# Side-chain mutations in a minibinder against a Rieske domain-containing protein

The target is a Rieske domain-containing protein from Flavobacteriaceae.

Target sequence: MAMKKSILLAVLLTLFSCENDDDFNNNPFLVDISFQVILNTNLPQYADLDFPGNSVVIPNQGLRGVVVYYIGNNDYRAFELSDPNHSPNSCSTMRVNGIEATCPCPDDNFKYNIITGEPMNGGEFPMKPYRATRQGDDIIVSN

Starting binder sequence: LTHEDPIEIYRRMKKALREGDFPPEDRARMYRMAPRMARLRKEDMGQPAPSPEAQALGREMLAFLAAH

Modelled complex:
């Protein structure tokens, strides 16, 4: 009886050891880079992040910029502005209008929802996500 | 360093909204003033001085904080 319980526990532990999934961060076009930036929401350029439904663009972070969106209830989303379905180049910095990010490259018109990063018109890969957390009056954006 | 600048006034307003014990109508008024100030401060970026509207709102926010 004790050996049967020990065998069952060991089987359960081996089932929990199968971690395989980093597909949502795996993108063949966009390299991972480490960065951290602190957005002081007391400053005029970042104060919009105190109010749900607003976004701020940080053009000199990430690969080709970062958009930060405030959902509400201390829930922030951050995404890379390099088009995830395009190798980074001079036209592949996406423009934000409302909740949409759009690649201005003449040979595509990919659009993304900046709240979820999901493609809106058939792109294969979603926007590259970054971490965004609030600490007091600061939004810490990192990868 | 500064004690009454627009950045510090805005910080104090936000702290008061998080932690303060205000009557509901006063709290609602603060919730309306904060996004107006954020917008005006953003529009004033790069200007030599705050707009008259931003200055008037800043004085209103300070008077509100002093009364509570």
């Amino acid at each position: 009886m004790a050996m049967k319980k020990s065998i069952l526990l060991a089987v359960l532990l081996t089932l929990f050891s199968c971690e395989n999934d980093d597909d949502f961060n795996n993108n063949p076009f966009l390299v991972d880079i480490s960065f951290q930036v602190i957005l002081n929401t007391n400053l005029p350029q970042y104060a919009d992040l105190d109010f749900p439904g607003n976004s701020v663009v940080i053009p000199n972070q990430g690969l080709r910029g970062v958009v930060v969106y405030y959902i509400g209830n201390n829930d922030y989303r951050a995404f890379e502005l390099s088009d995830p379905n395009h190798s980074p180049n001079s036209c592949s910095t996406m423009r934000v209008n409302g909740i949409e990010a759009t690649c201005p490259c003449p040979d595509d018109n990919f659009k993304y929802n900046i709240i979820t990063g999901e493609p809106m018109n058939g792109g294969e890969f979603p926007m590259k996500p970054y971490r965004a957390t609030r600490q007091g009056d600061d939004i810490i954006v990192s990868n | 360093l500064t004690h009454e600048d627009p950045i510090e006034i805005y910080r104090r307003m936000k702290k008061a909204l998080r932690e303060g014990d205000f009557p509901p109508e006063d709290r609602a008024r603060m919730y309306r003033m904060a996004p107006r100030m954020a917008r005006l401060r953003k529009e004033d970026m790069g200007q030599p001085a705050p707009s008259p509207e931003a200055q008037a709102l800043g004085r209103e926010m300070l008077a509100f904080l002093a009364a509570h």

All structures and binding outcomes here come from computation rather than experiment.

## The surface around target Asn42 and Asp50

The first variant is Tyr10Leu + Met45Gln. Tyr10, in the binder's first helix, packs against target Asn42, Ala47 and Phe51 and hydrogen-bonds to Asp50, while the binder's loop residue Met45 rests on target Pro44 and Gln45. When the pair is introduced into the starting design, predicted binding declines sharply. No reliable bound structure emerges. Leucine lacks tyrosine's ring and hydroxyl, a plausible cause, but this variant cannot separate the mutations.

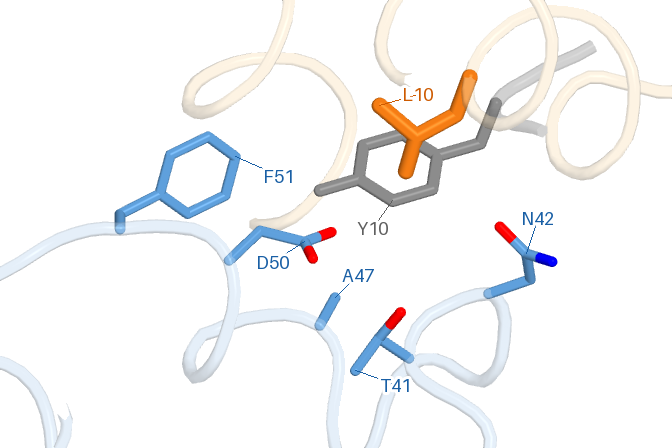
Tyr10Leu near target Asn42, Ala47, Asp50 and Phe51, with the old side chain in gray, the new one in orange and target residues in blue. Dashes in these pictures mark polar contacts in a single prediction; the description keeps to bonds found in a majority of the models.

Lys14Arg changes a first-helix lysine that hydrogen-bonds to target Thr41 and Asn42, packs against Asp50, and forms salt bridges with Asp50 and Asp137, close to the positively charged Arg134. The binder ends up with far weaker predicted binding. Its placement on the target is uncertain. Because the charge is preserved, the site probably suits lysine's compact amino group better than arginine's broad, flat tip.

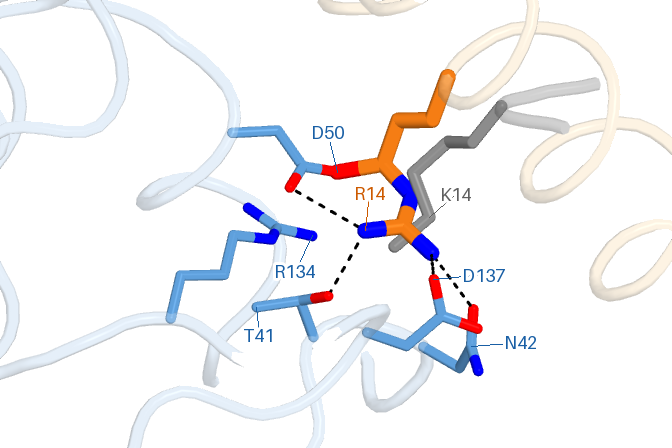
Lys14Arg among target Thr41, Asn42, Asp50, Arg134 and Asp137.

## The second helix along target Phe51 and Pro44

Pro35Tyr replaces a second-helix proline that lies against target Phe51. Predicted binding goes up, and this variant becomes the best design so far. Tyr35 keeps the contact, binder Tyr31 now joins it on Phe51, and binder Arg39 gains a salt bridge to target Asp48. Removing proline, which cannot donate a backbone hydrogen bond, may let the helix settle more favorably against the target.

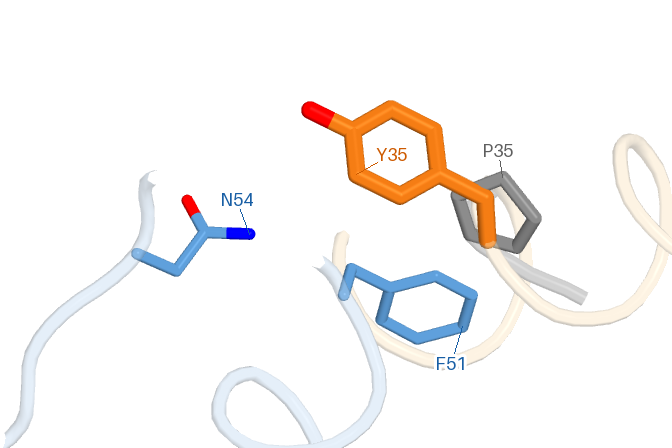
Pro35Tyr beside target Phe51 and Asn54.

Tyr31Phe removes the hydroxyl from the binder ring newly resting on target Phe51. When it is introduced into the best design so far, modelled binding holds steady, and the mutation is not kept. Phenylalanine makes the same contact, although binder Ala38 loses touch with target Ala47. The hydroxyl appears dispensable.

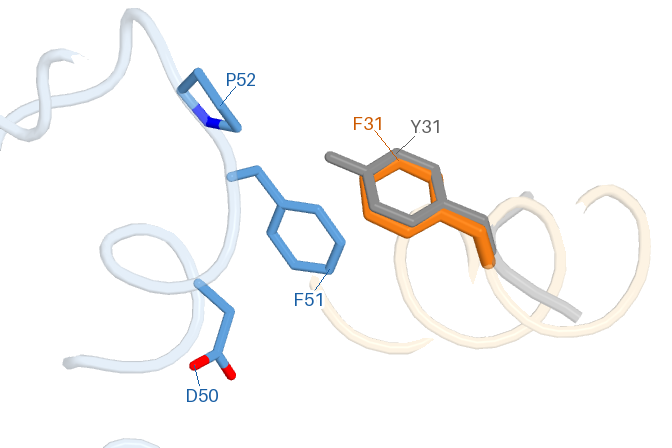
Tyr31Phe near target Asp50, Phe51 and Pro52.

Tyr35Trp enlarges the neighboring binder ring on target Phe51. The binder is expected to bind about as well as before, so Tyr35 stays. Tryptophan also packs on Phe51, and binder Ala38 again loses target Ala47. The larger ring finds no additional partner, which may explain the lack of gain.

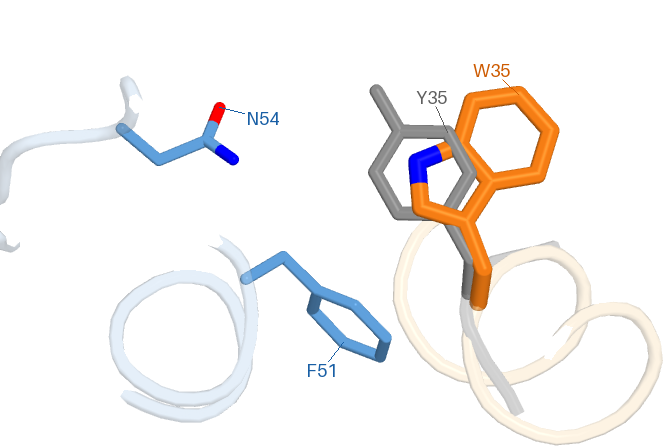
Tyr35Trp beside target Phe51 and Asn54.

Arg41Ser shortens a second-helix residue that hydrogen-bonds to the backbone of target Asn42 and packs against Pro44. Computed binding stays put, and the arginine is retained. Serine loses the hydrogen bond but still touches Pro44, which binder Ile7 now also reaches, while binder Ala38 parts from target Ala47. The bond seems either minor or offset by the new packing.

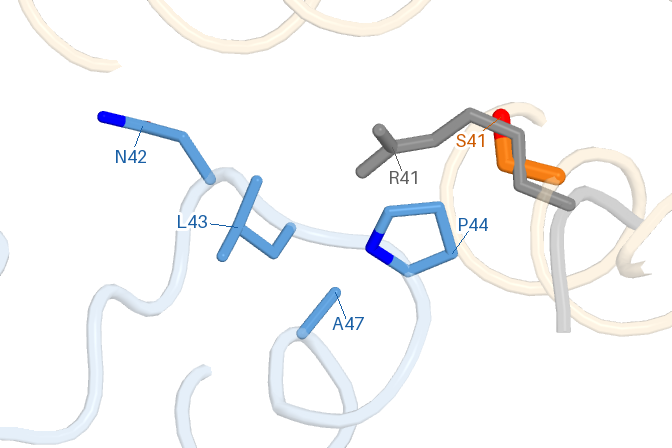
Arg41Ser near target Asn42, Leu43, Pro44 and Ala47.

Tyr35Arg swaps the binder's ring on target Phe51 for a long, charged side chain. With this mutation, predicted binding is essentially unchanged, and the variant is set aside. Arginine still packs on Phe51, though the salt bridge from binder Arg39 to target Asp48 disappears. Since tyrosine, tryptophan and arginine perform alike, the earlier gain probably reflects losing proline or adding side-chain bulk, rather than aromaticity itself.

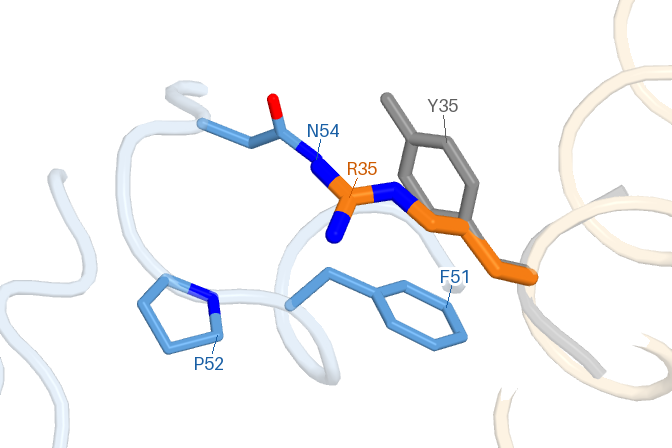
Tyr35Arg near target Phe51, Pro52 and Asn54.

Ala34Phe places a ring where a small second-helix residue touches target Phe51. The binder ends up with similar modelled affinity, so Ala34 remains. The phenylalanine packs on target Asp50 and Phe51, and binder Lys14 gains packing against target Asp137. However, binder Tyr10 loses target Phe51 and binder Ala38 loses target Ala47, suggesting that the added bulk merely trades contacts.

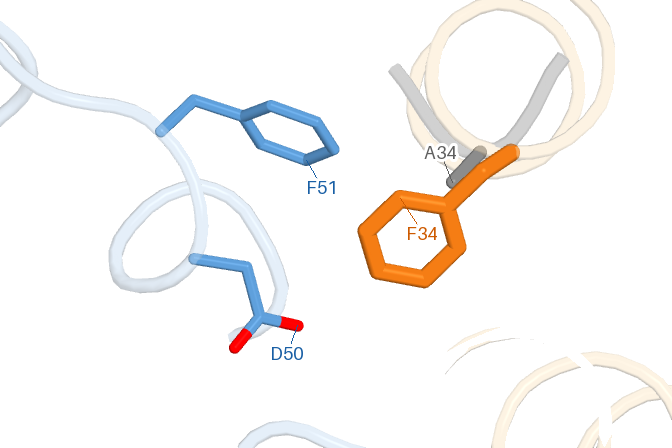
Ala34Phe beside target Asp50 and Phe51.

## The first helix and the margins of the interface

Pro6Leu + Leu17Met alters first-helix residues that have no persistent contact with the target. Predicted binding rises, making this the best design so far, and both mutations are carried forward with Tyr35. Neither new side chain engages the target steadily. Binder Ile7 gains target Pro44, while binder Tyr10 loses target Phe51. These contacts do not clearly explain the gain. A change in the helix's stability or position is possible, and neither mutation can be credited alone.

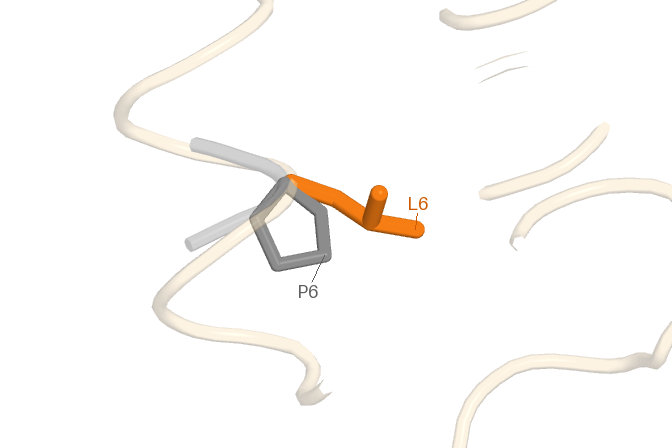
Pro6Leu, with no target residue close enough to be drawn.

Tyr10Leu, now by itself, replaces the binder tyrosine that packs on target Asn42 and Ala47 and hydrogen-bonds to Asp50. When it enters the best design so far, predicted binding falls steeply, and Tyr10 stays. Leucine only grazes target Thr41, Asn42 and Ala47. Binder Ile7 loses target Pro44, although binder Lys14 gains a hydrogen bond to the backbone of target Thr41. Tyrosine's reach, flat ring and hydroxyl probably anchor this helix, and their loss may also account for the first variant's result.

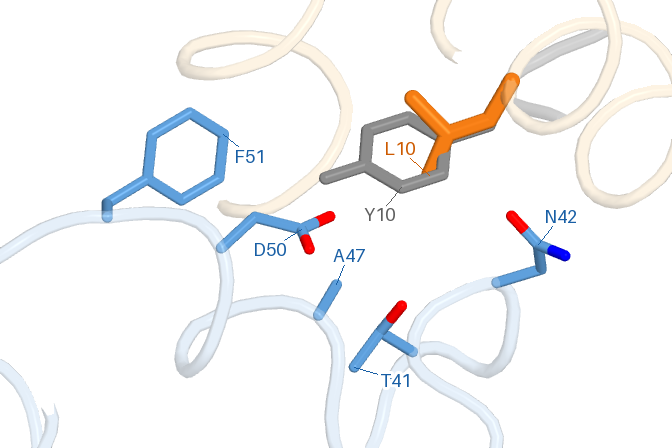
Tyr10Leu near target Thr41, Asn42, Ala47, Asp50 and Phe51.

In Arg18Lys + Arg39Gln, the first-helix Arg18 forms a salt bridge with target Asp137, while the second-helix Arg39 no longer has a lasting target contact. The binder is predicted to bind much as before, and neither mutation is adopted. Neither replacement holds a steady contact, and binder Lys42 gains packing on target Asp48. The Arg18 bridge appears expendable, perhaps because binder Lys14 also pairs with that aspartate.

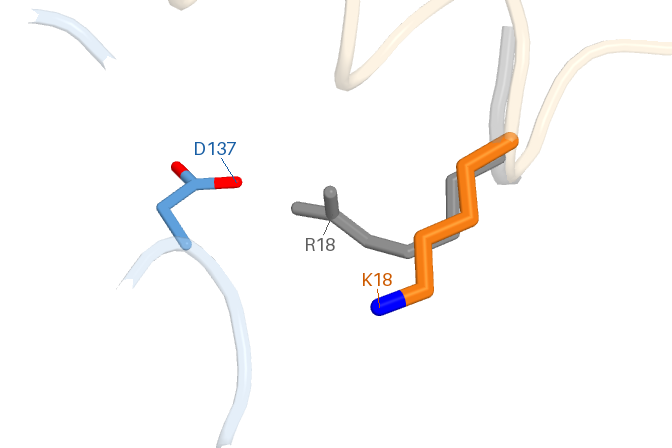
Arg18Lys near target Asp137.

## Across both helices and the loop

Tyr31Val exchanges a binder ring on target Phe51 for a short, branched side chain. Expected binding stays level, and the tyrosine is kept. Valine barely reaches Phe51, so this contact seems to contribute little while binder Tyr35 covers the same residue.

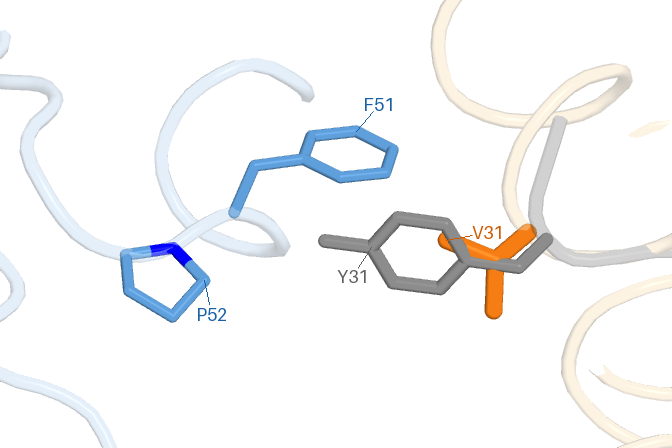
Tyr31Val near target Phe51 and Pro52.

Met45Arg puts a charge on the binder loop residue lying over target Pro44 and Gln45. When it is introduced, computed binding holds steady, and Met45 remains. Arginine packs against the same residues, probably because its hydrocarbon stem can stand in for methionine.

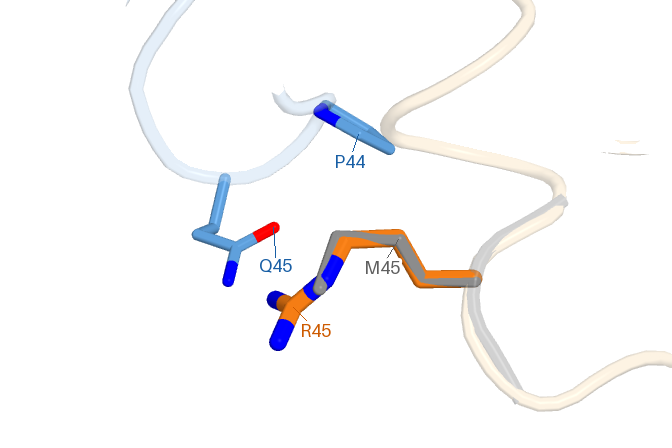
Met45Arg beside target Pro44 and Gln45.

Lys14Asp + Ala34Leu reverses the charge of the binder lysine that bonds to target Thr41, Asn42, Asp50 and Asp137, and enlarges a binder alanine that now only brushes target Phe51. The binder ends up far worse in predicted binding, and the variant is dropped. The complex cannot be modelled with confidence. Repulsion between the new aspartate and the target's aspartates is the likely cause, especially as position 34 earlier tolerated phenylalanine, but the mutations are not isolated here.

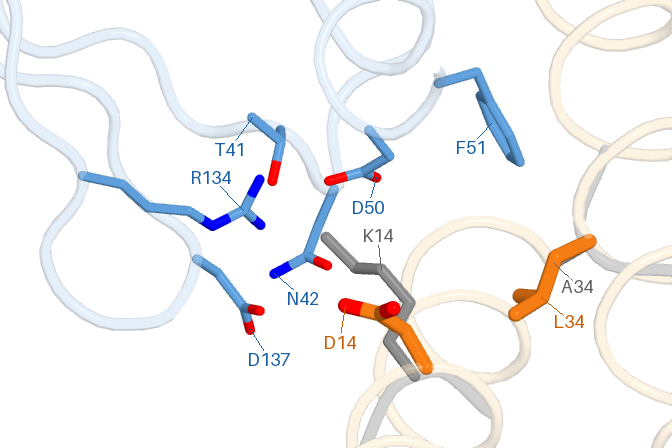
Lys14Asp + Ala34Leu laid onto the earlier design's pose, near target Thr41, Asn42, Asp50, Phe51, Arg134 and Asp137.

Arg11Met + Tyr31Trp changes the first-helix arginine packed on target Asn42 and the second-helix tyrosine packed on target Phe51. Modelled binding barely moves, and neither mutation is kept. Each replacement preserves its predecessor's contact, suggesting that position 11 supplies packing rather than charge and that position 31 gains little from a larger ring.

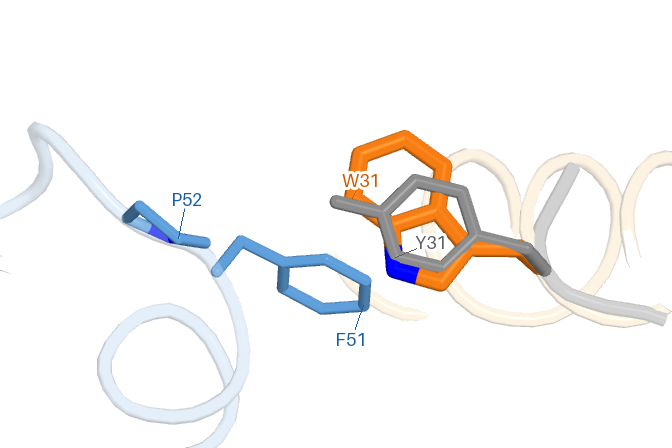
Arg11Met + Tyr31Trp, showing Tyr31Trp near target Phe51 and Pro52.

Lys14Arg + Met45Ser alters both the binder lysine held among target Thr41, Asn42, Asp50 and Asp137 and the loop methionine on target Pro44 and Gln45. When the pair is introduced, predicted binding declines, so the best design so far stands. Arginine keeps the packing and salt bridge with Asp50 and remains near target Arg134, but loses the bonds to Thr41, Asn42 and Asp137. Serine only skims Pro44. Binder Tyr10 and Ala34 regain packing on target Phe51, while binder Arg18 approaches the like-charged Arg134. The broken polar network fits the earlier result for Lys14Arg alone, though the loop's lost packing may contribute.

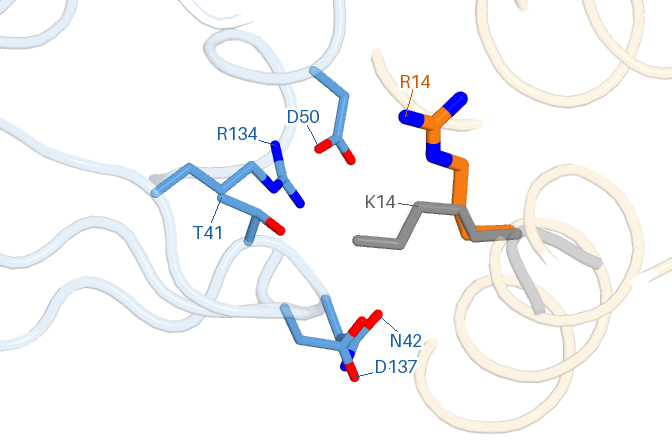
Lys14Arg among target Thr41, Asn42, Asp50, Arg134 and Asp137.

Tyr35Trp again enlarges the binder ring on target Phe51, this time alongside Leu6 and Met17. The binder is expected to bind about equally well, and Tyr35 is retained. Tryptophan simply takes over the contact, again suggesting that extra ring area adds little here.

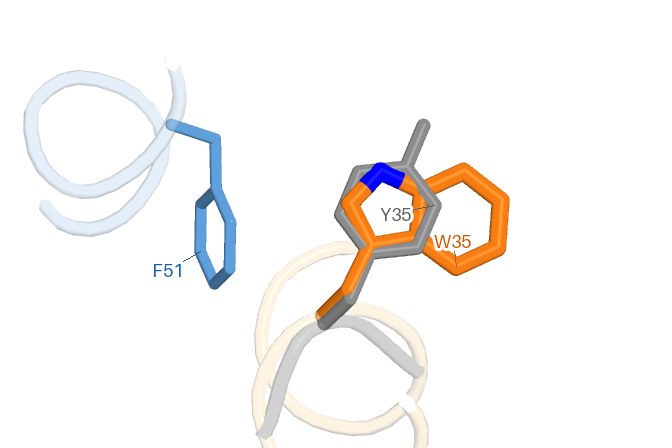
Tyr35Trp beside target Phe51.

## The interface as a whole

The best design overall carries Pro6Leu + Leu17Met + Pro35Tyr. It has a confidently modelled interface and is predicted to bind far better than the starting design.

Final binder sequence: LTHEDLIEIYRRMKKAMREGDFPPEDRARMYRMAYRMARLRKEDMGQPAPSPEAQALGREMLAFLAAH

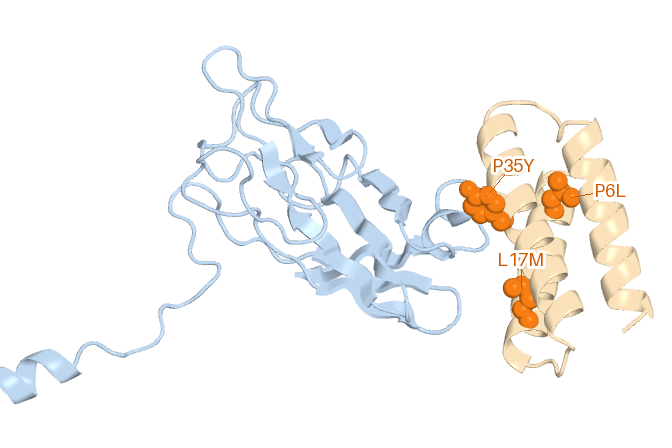
The whole final complex, with the target in pale blue, the binder in pale orange and the side chains that differ from the start as orange spheres.

The predictions favor a binder anchored by positions 10 and 14 of its first helix. Position 10 suits tyrosine, which packs on target Asn42 and Ala47 while hydrogen-bonding to Asp50. Position 14 suits lysine, which links target Thr41, Asn42, Asp50 and Asp137.

Against target Phe51, the predictions favor a sizeable side chain at binder position 35, with tyrosine, tryptophan and arginine all outperforming or matching a design that improves on proline. Leu6 and Met17 are favored as a pair, despite making no steady target contact. Binder positions 11, 18, 31, 34, 39 and 41 tolerate the replacements tried, and position 45 accepts either methionine or arginine over target Pro44 and Gln45.

The choices to avoid, according to the predictions, are leucine at binder position 10, proline at 35, and arginine or, most likely, a negative charge at 14.